Q: The target is a cold-shock protein from an unclassified Methylocystis, possibly a single domain of it: MQLGTIKYYSPERGFGFVRPDSGGASVFFHSDVLQHARIEGVTPGLKVYFETAADLRRGTEWVEKVKPGGAPIASKGTTP
The starting binder is a nanobody, numbered sequentially along its chain: QVQLQESGGGLVQAGGSLRLSCTYSGQTSNIQIVGWFRQAPGKERETVATIFLYVDRTQYADAVKGRFTISRDNAKDTVYLEMNSLKPEDTAVYYCASGSAGRSGFIFDNWGQGTQVTVSS

In silico complex, binder last:
Amino acid sequence: MQLGTIKYYSPERGFGFVRPDSGGASVFFHSDVLQHARIEGVTPGLKVYFETAADLRRGTEWVEKVKPGGAPIASKGTTP
Amino acid sequence: QVQLQESGGGLVQAGGSLRLSCTYSGQTSNIQIVGWFRQAPGKERETVATIFLYVDRTQYADAVKGRFTISRDNAKDTVYLEMNSLKPEDTAVYYCASGSAGRSGFIFDNWGQGTQVTVSS
């Protein structure tokens, strides 16, 4: 899975877009992927991990699976 | 049900321009995306361009990038395809279709009757 940032989400319309943090174009997702991952309260800026699938005949790409963005790996030796 | 009506097709010389219109009506609140497709004789239908109705996002086939522009006017329930620098290879029946998000992408389940575009050399 790769890390991305939610750029748009409409629960009323049932879809959104996630931008890979590594760069590149935003990728479409259907709201069902959020439901299956039990992710709630989605707003732009939310971090998620995601996997994509593609339809080569149509030249399209979409999010197939998502899970919550993890906390950053704790810095070594850093204390609050 | 959704009804779609294409207009603006015709005969044009290579290098010329046309603007296609697609007006949609009926149960339109579920339409999320509109696409232009084309089919030349003896070939499979192919995607030309798509536009989302409620997000500022478009997509184009490589063969038309830089020459064609898809746009929308939601107040008129109309999507346009501006076709510039037309080539004989662009000759086809052009179809408008409306769709919605499915889990694996978009499903285009309502189609217009098509409009003929013929580009002469």

A: Every structure and outcome here is a model's prediction, untested by experiment.

Q: The first round changes the binder's Asn30→Gly in CDR1 and Ser104→Phe in CDR3. What do the old residues touch, and what happens to binding?

A: The starting design has no reliable placement on the target, so neither has known contacts. Predicted binding stays about where it is. Removing an amide and adding an aromatic ring leaves the placement uncertain, and the starting design remains the incumbent, the best so far.

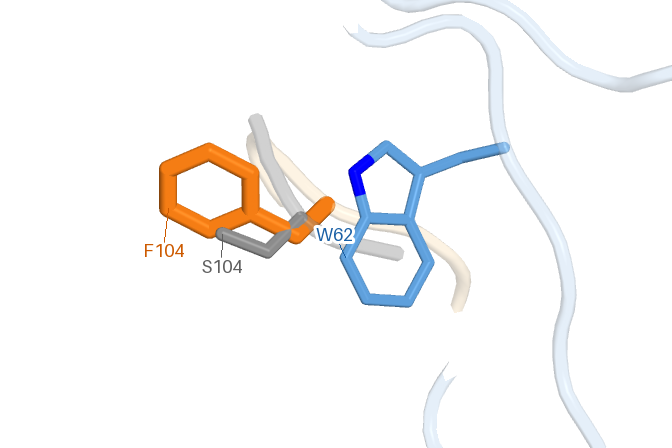
Ser104→Phe is shown with target Trp62, with the old side chain gray, the new one orange and target residues blue. In every panel, a dashed line is a polar contact in that particular model; the description keeps to bonds found in a majority of the models.

Q: Characterise the outcome of Val55→Ala in the binder's CDR2, where the valine has no established partner.

A: Predicted binding is impaired, and the change is dropped. Alanine offers less hydrophobic surface, but without a trustworthy pose the loss cannot be traced to a contact.

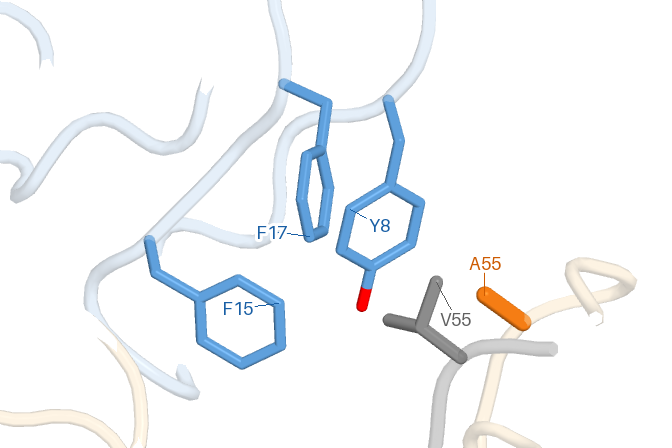
Val55→Ala is shown with target Tyr8, Phe15 and Phe17.

Q: Would Phe52→Ile in CDR2 with Phe108→Gly in CDR3 disrupt binding? Neither binder ring has a known contact.

A: Yes, binding is predicted to suffer, so both rings stay. The variant has no settled pose, and either the branched isoleucine or the flexible glycine could be responsible.

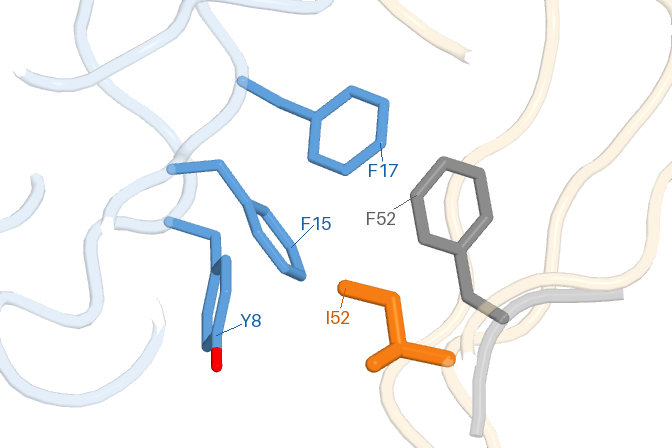
Phe52→Ile is shown with target Tyr8, Phe15 and Phe17.

Q: Would Phe106→Tyr, at a CDR3 position whose contacts are unresolved, be a gain or a loss?

A: A predicted loss, and the incumbent stands. Only a hydroxyl is added, so this binder position may prefer a nonpolar ring, though no dependable structure confirms that.

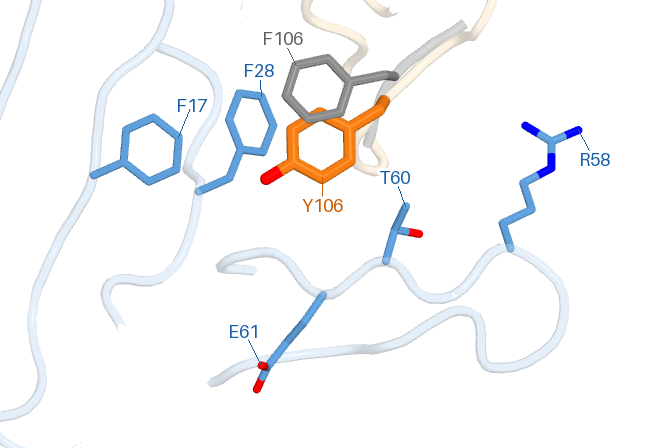
Phe106→Tyr is shown with target Phe17, Phe28, Arg58, Thr60 and Glu61.

Q: What happens with Ser100→Val, at another CDR3 position with no assigned partner?

A: Binding likely stays put. Trading a small polar side chain for a branched hydrophobic one does not settle the pose, and the binder keeps its serine.

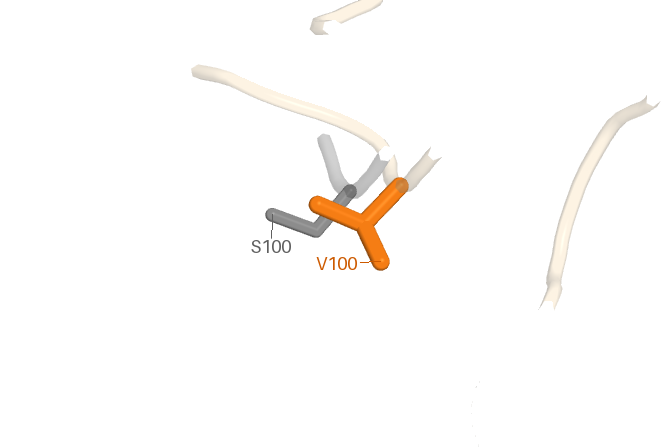
Ser100→Val is shown, with no target residue close enough to draw.

Q: Characterise Arg103→Tyr with Ser104→Leu, CDR3 neighbours whose contacts are unknown.

A: Impaired binding is predicted, and the pair is set aside. The binder's loop loses a positive charge and becomes greasier, but the pose stays uncertain and the two effects cannot be separated.

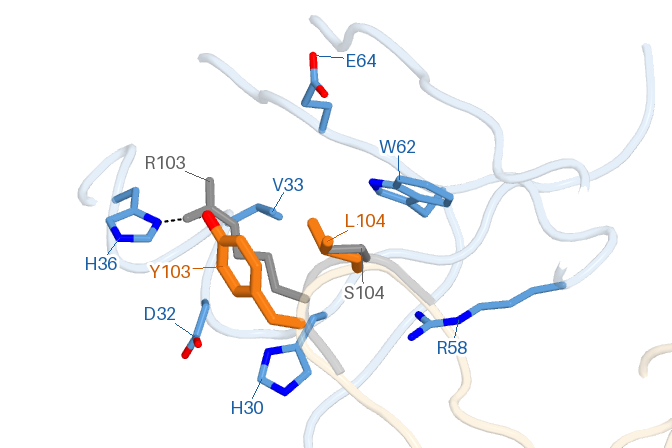
Arg103→Tyr and Ser104→Leu are shown with target residues including His30, Asp32 and Trp62.

Q: Would Gln32→Phe in the binder's CDR1 with Phe106→Arg in CDR3 disrupt binding? Neither old residue is reliably placed.

A: Yes, according to the prediction, so neither is kept. Losing Phe106 again coincides with a decline, although the new ring at 32 could contribute. No contacts are available to decide it.

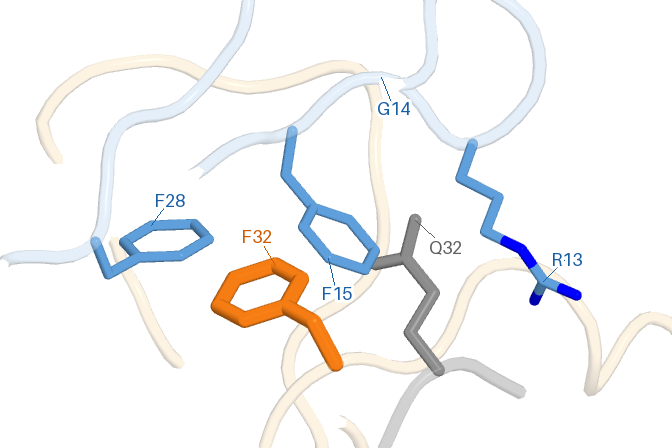
Gln32→Phe is shown with target Arg13, Gly14, Phe15 and Phe28.

Q: Would Arg57→Trp in CDR2 with Arg103→Asn in CDR3 be a gain or a loss? The binder's arginines have no known partners.

A: A computed loss, leaving the incumbent in place. Both changes remove positive charge, but with the binding mode unresolved neither can be singled out.

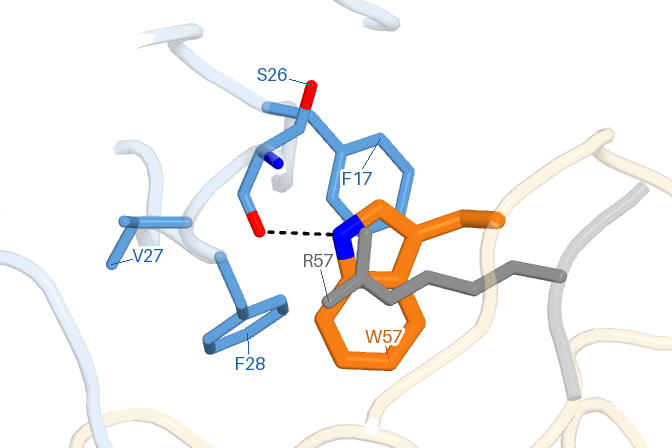
Arg57→Trp is shown with target Phe17, Ser26, Val27 and Phe28.

Q: What happens with Ser29→Arg, where the CDR1 serine has no dependable contact?

A: Predicted binding holds roughly level. The long, charged side chain finds no convincing partner, and the binder retains Ser29.

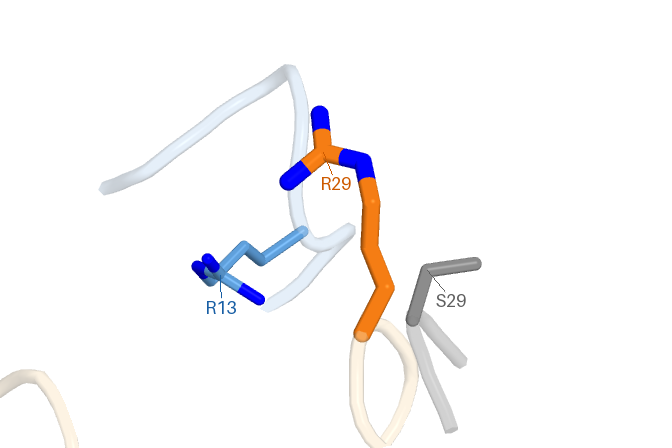
Ser29→Arg is shown with target Arg13.

Q: Characterise Tyr54→His in CDR2 with Arg103→Pro in CDR3, both at binder positions with undetermined contacts.

A: Binding is predicted to be about unchanged, and neither is adopted. The pose remains unclear. Arg103 can evidently go without a net penalty in this pairing, though the changes might offset each other.

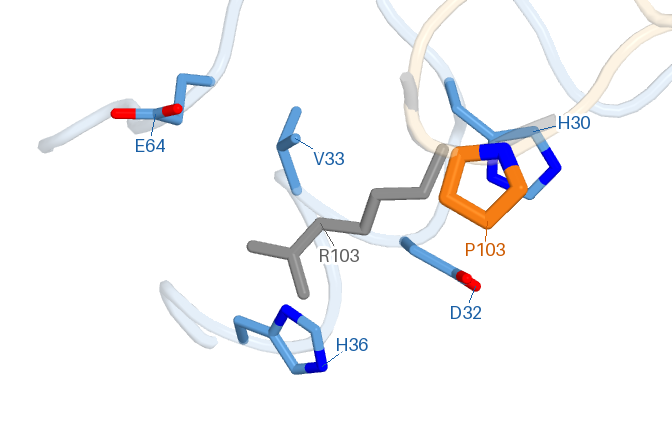
Arg103→Pro is shown with target His30, Asp32, Val33, His36 and Glu64.

Q: Would Arg103→Gly with Phe108→Tyr disrupt binding? These CDR3 residues still lack identifiable partners.

A: Yes, the model expects weaker binding, and the incumbent stays. Glycine may loosen the binder's loop, or the added hydroxyl may be unwelcome; the unsettled pose cannot tell us.

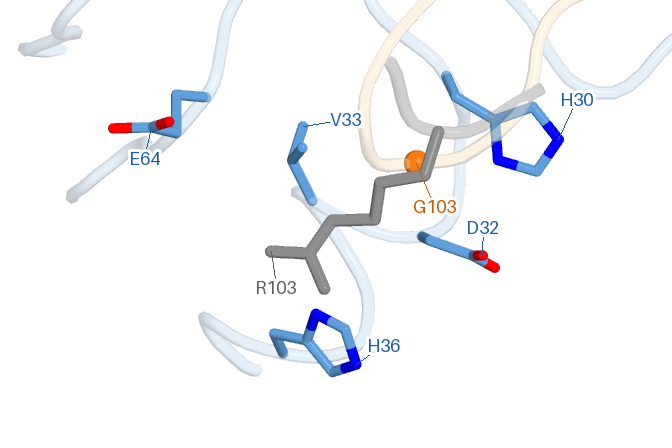
Arg103→Gly is shown with target His30, Asp32, Val33, His36 and Glu64.

Q: Would Ala101→Leu with Gly105→His be a gain or a loss? Neither small CDR3 residue has a known contact.

A: Neither one, by the prediction. The extra bulk yields no defined interface, and the binder keeps both small residues.

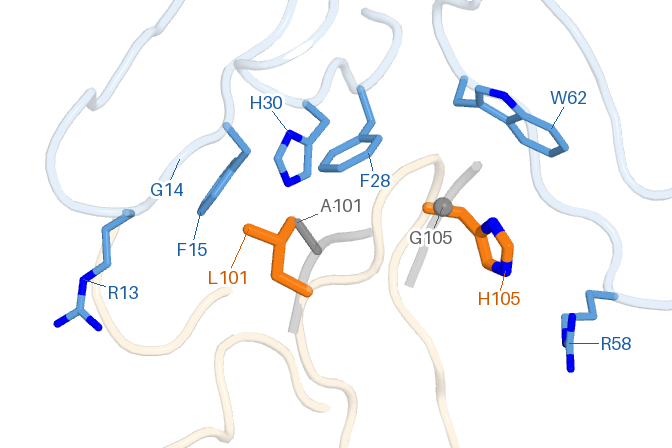
Ala101→Leu and Gly105→His are shown with target residues including Phe15, Phe28 and Trp62.

Q: What happens with Phe106→Asn, given that the binder's ring is still unplaced?

A: Binding likely goes down, so phenylalanine stays. The variant has no reliable pose, but tyrosine and asparagine each lose on their own here, which suggests a preference for a nonpolar side chain.

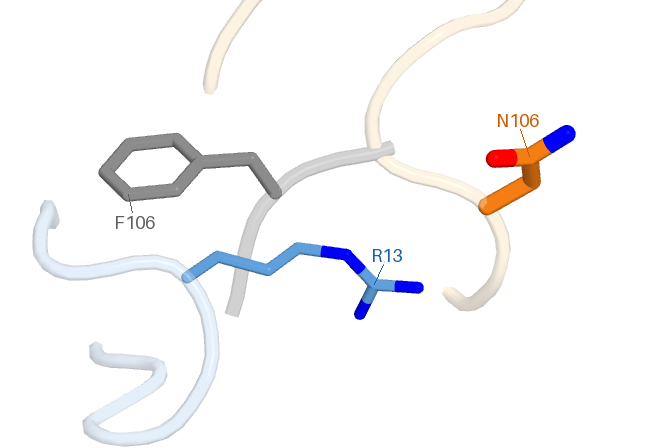
Phe106→Asn is shown with target Arg13, with the old binder laid onto the new pose.

Q: Characterise Ala101→Arg with Phe106→Val, again in CDR3 and without established contacts.

A: Predicted binding is impaired, and both are discarded. Valine is nonpolar but smaller, so the binder may need the full ring at 106. With arginine arriving alongside and no firm pose, that remains a guess.

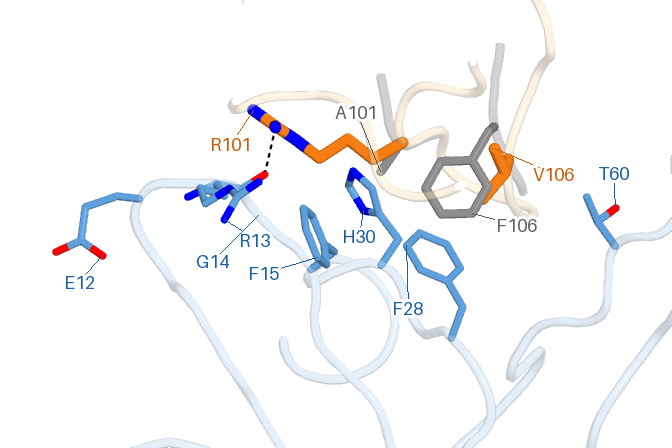
Ala101→Arg and Phe106→Val are shown with target residues including Arg13, Phe15 and Phe28.

Q: Would Gly105→Leu alone disrupt binding? This CDR3 glycine has no assigned contact.

A: Yes, disruption is predicted, and the starting design is still the incumbent. No dependable contacts explain it. Since histidine passes here in the company of Leu101, the binder does not seem to require glycine strictly.

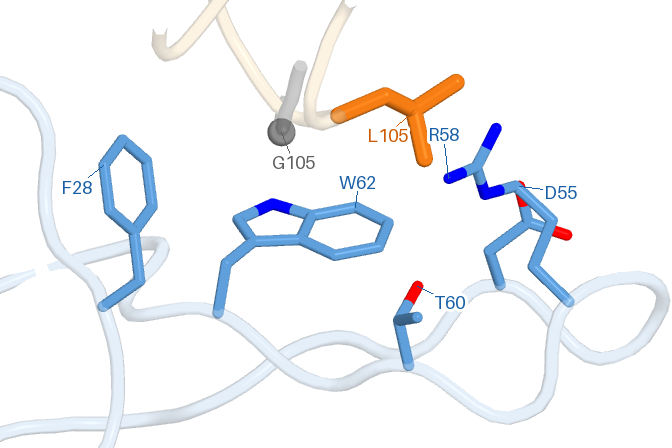
Gly105→Leu is shown with target Phe28, Asp55, Arg58, Thr60 and Trp62.

Q: Would Gln32→Asp in CDR1 with Phe52→Ser in CDR2 be a gain or a loss? Neither old binder residue has a known partner.

A: A predicted gain, and this variant becomes the incumbent. The nanobody now takes up a credible pose. Its Asp32 forms a salt bridge with Arg13, in a target loop, and rests against target Phe15, on a strand. Its Ser52 only grazes target Phe17.

The carboxylate may anchor CDR1 by complementing the arginine's charge, while serine may let CDR2 approach where a ring would crowd it. The changes arrive together, so neither earns the credit alone.

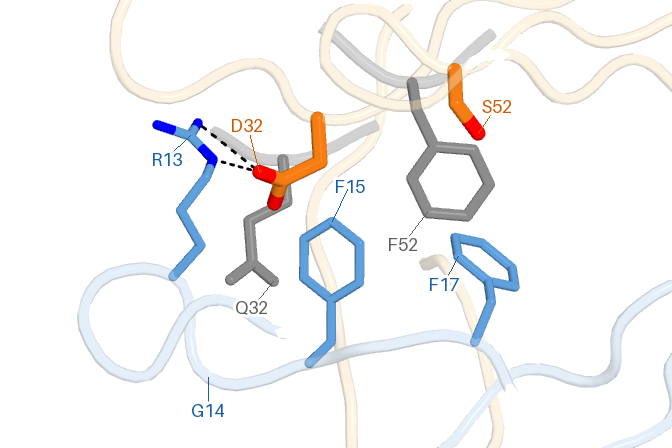
Gln32→Asp and Phe52→Ser are shown with target Arg13, Gly14, Phe15 and Phe17.

Q: In this incumbent, binder Val55 lies against target Tyr8 and Phe17, and binder Ser104 against target Trp62. What happens with Val55→Ala and Ser104→Phe together?

A: Binding likely goes up by a large margin, and both changes carry forward. Ala55 keeps the same aromatic partners, Phe104 sits against Trp62, and binder Arg103 gains packing against Asp32 in a target helix.

Phenylalanine plausibly covers more of the tryptophan than serine can, while alanine may allow a closer fit. Their shares are unknown. On the starting design, Val55→Ala alone is a predicted loss and Ser104→Phe with Asn30→Gly is about neutral. The benefit therefore seems to depend on context, perhaps the pose that comes with Asp32 and Ser52, or the pairing itself.

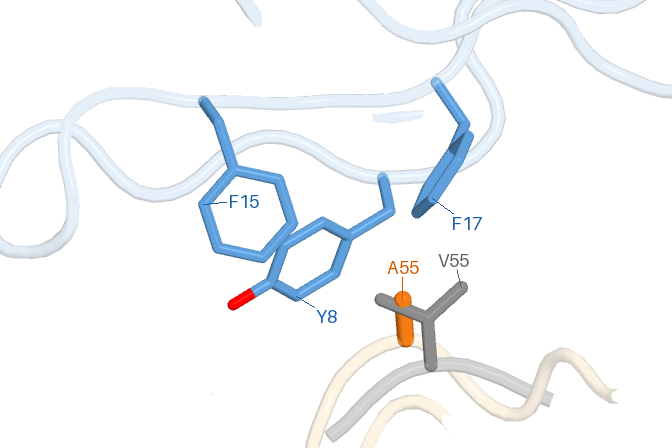
Val55→Ala is shown with target Tyr8, Phe15 and Phe17.

Q: Characterise Tyr54→Gly in CDR2, where the binder's tyrosine leans on target Tyr8 and Arg13.

A: Improved binding is predicted, making this the new incumbent. Gly54 just brushes Tyr8, but binder Ser52 now settles against target Phe17. Backbone hydrogen bonds to target Arg13 shift as well: those from binder Ser29 and Ile31 disappear, and one from Asn30 forms.

Removing the ring, or freeing the backbone, may let CDR1 and CDR2 seat better. Histidine here, paired earlier with Pro103, keeps a ring and brings no predicted gain, which fits that reading without proving it.

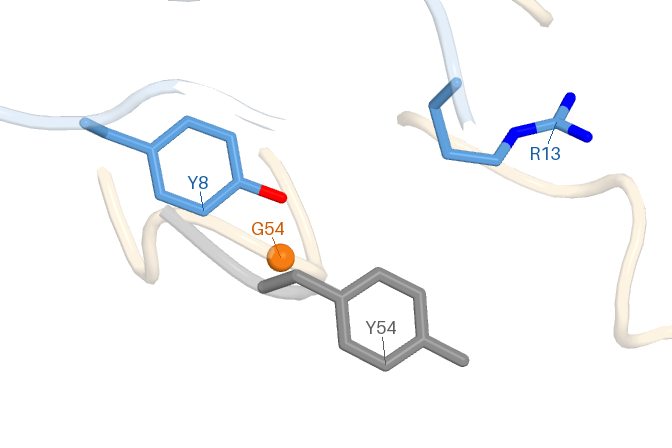
Tyr54→Gly is shown with target Tyr8 and Arg13.

Q: Which design is best overall?

A: The one carrying Gln32→Asp, Phe52→Ser, Tyr54→Gly, Val55→Ala and Ser104→Phe. It is predicted to bind far better than the start, with a well-defined interface. Its sequence is: QVQLQESGGGLVQAGGSLRLSCTYSGQTSNIDIVGWFRQAPGKERETVATISLGADRTQYADAVKGRFTISRDNAKDTVYLEMNSLKPEDTAVYYCASGSAGRFGFIFDNWGQGTQVTVSS

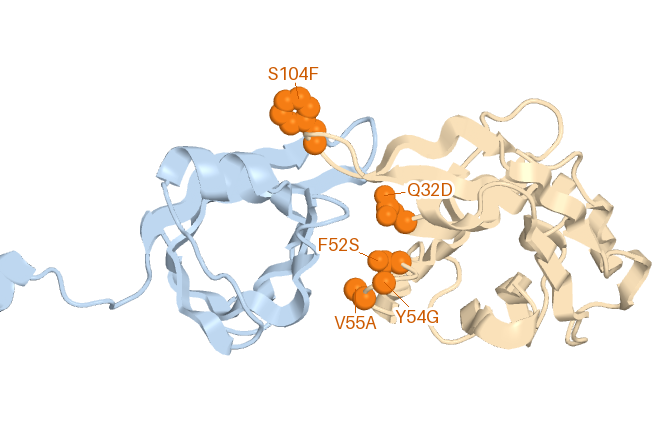
The final complex shows the target in pale blue, the binder in pale orange and the side chains that differ from the start as orange spheres.

Q: What does this target want from a binder?

A: The predictions favor covering the aromatic face of its strands and matching the charges at the edges. In CDR3, binder Phe106 lies on target Phe15, Phe17 and Phe28, the small Ala101 fits against Phe15 and Phe28, and Phe104 supplies a ring for Trp62.

At one edge, they favor an acid at binder position 32 for target Arg13, supported by a backbone hydrogen bond from binder Asn30. At another, binder Arg103 forms a salt bridge with target Asp32 and packs against His30, although no change isolates its value.

In CDR2, they favor small residues at 52, 54 and 55, facing target Tyr8 and Phe17. Binder Arg57 lies along target Phe17 and Ser26 and hydrogen-bonds to the serine's backbone.

They disfavor restoring the ring at binder position 54, putting leucine at 105, or replacing Phe106, even with tyrosine. The last two warnings come from designs without a reliable pose, and as Val55→Ala suggests, a change can fare differently once its surroundings change.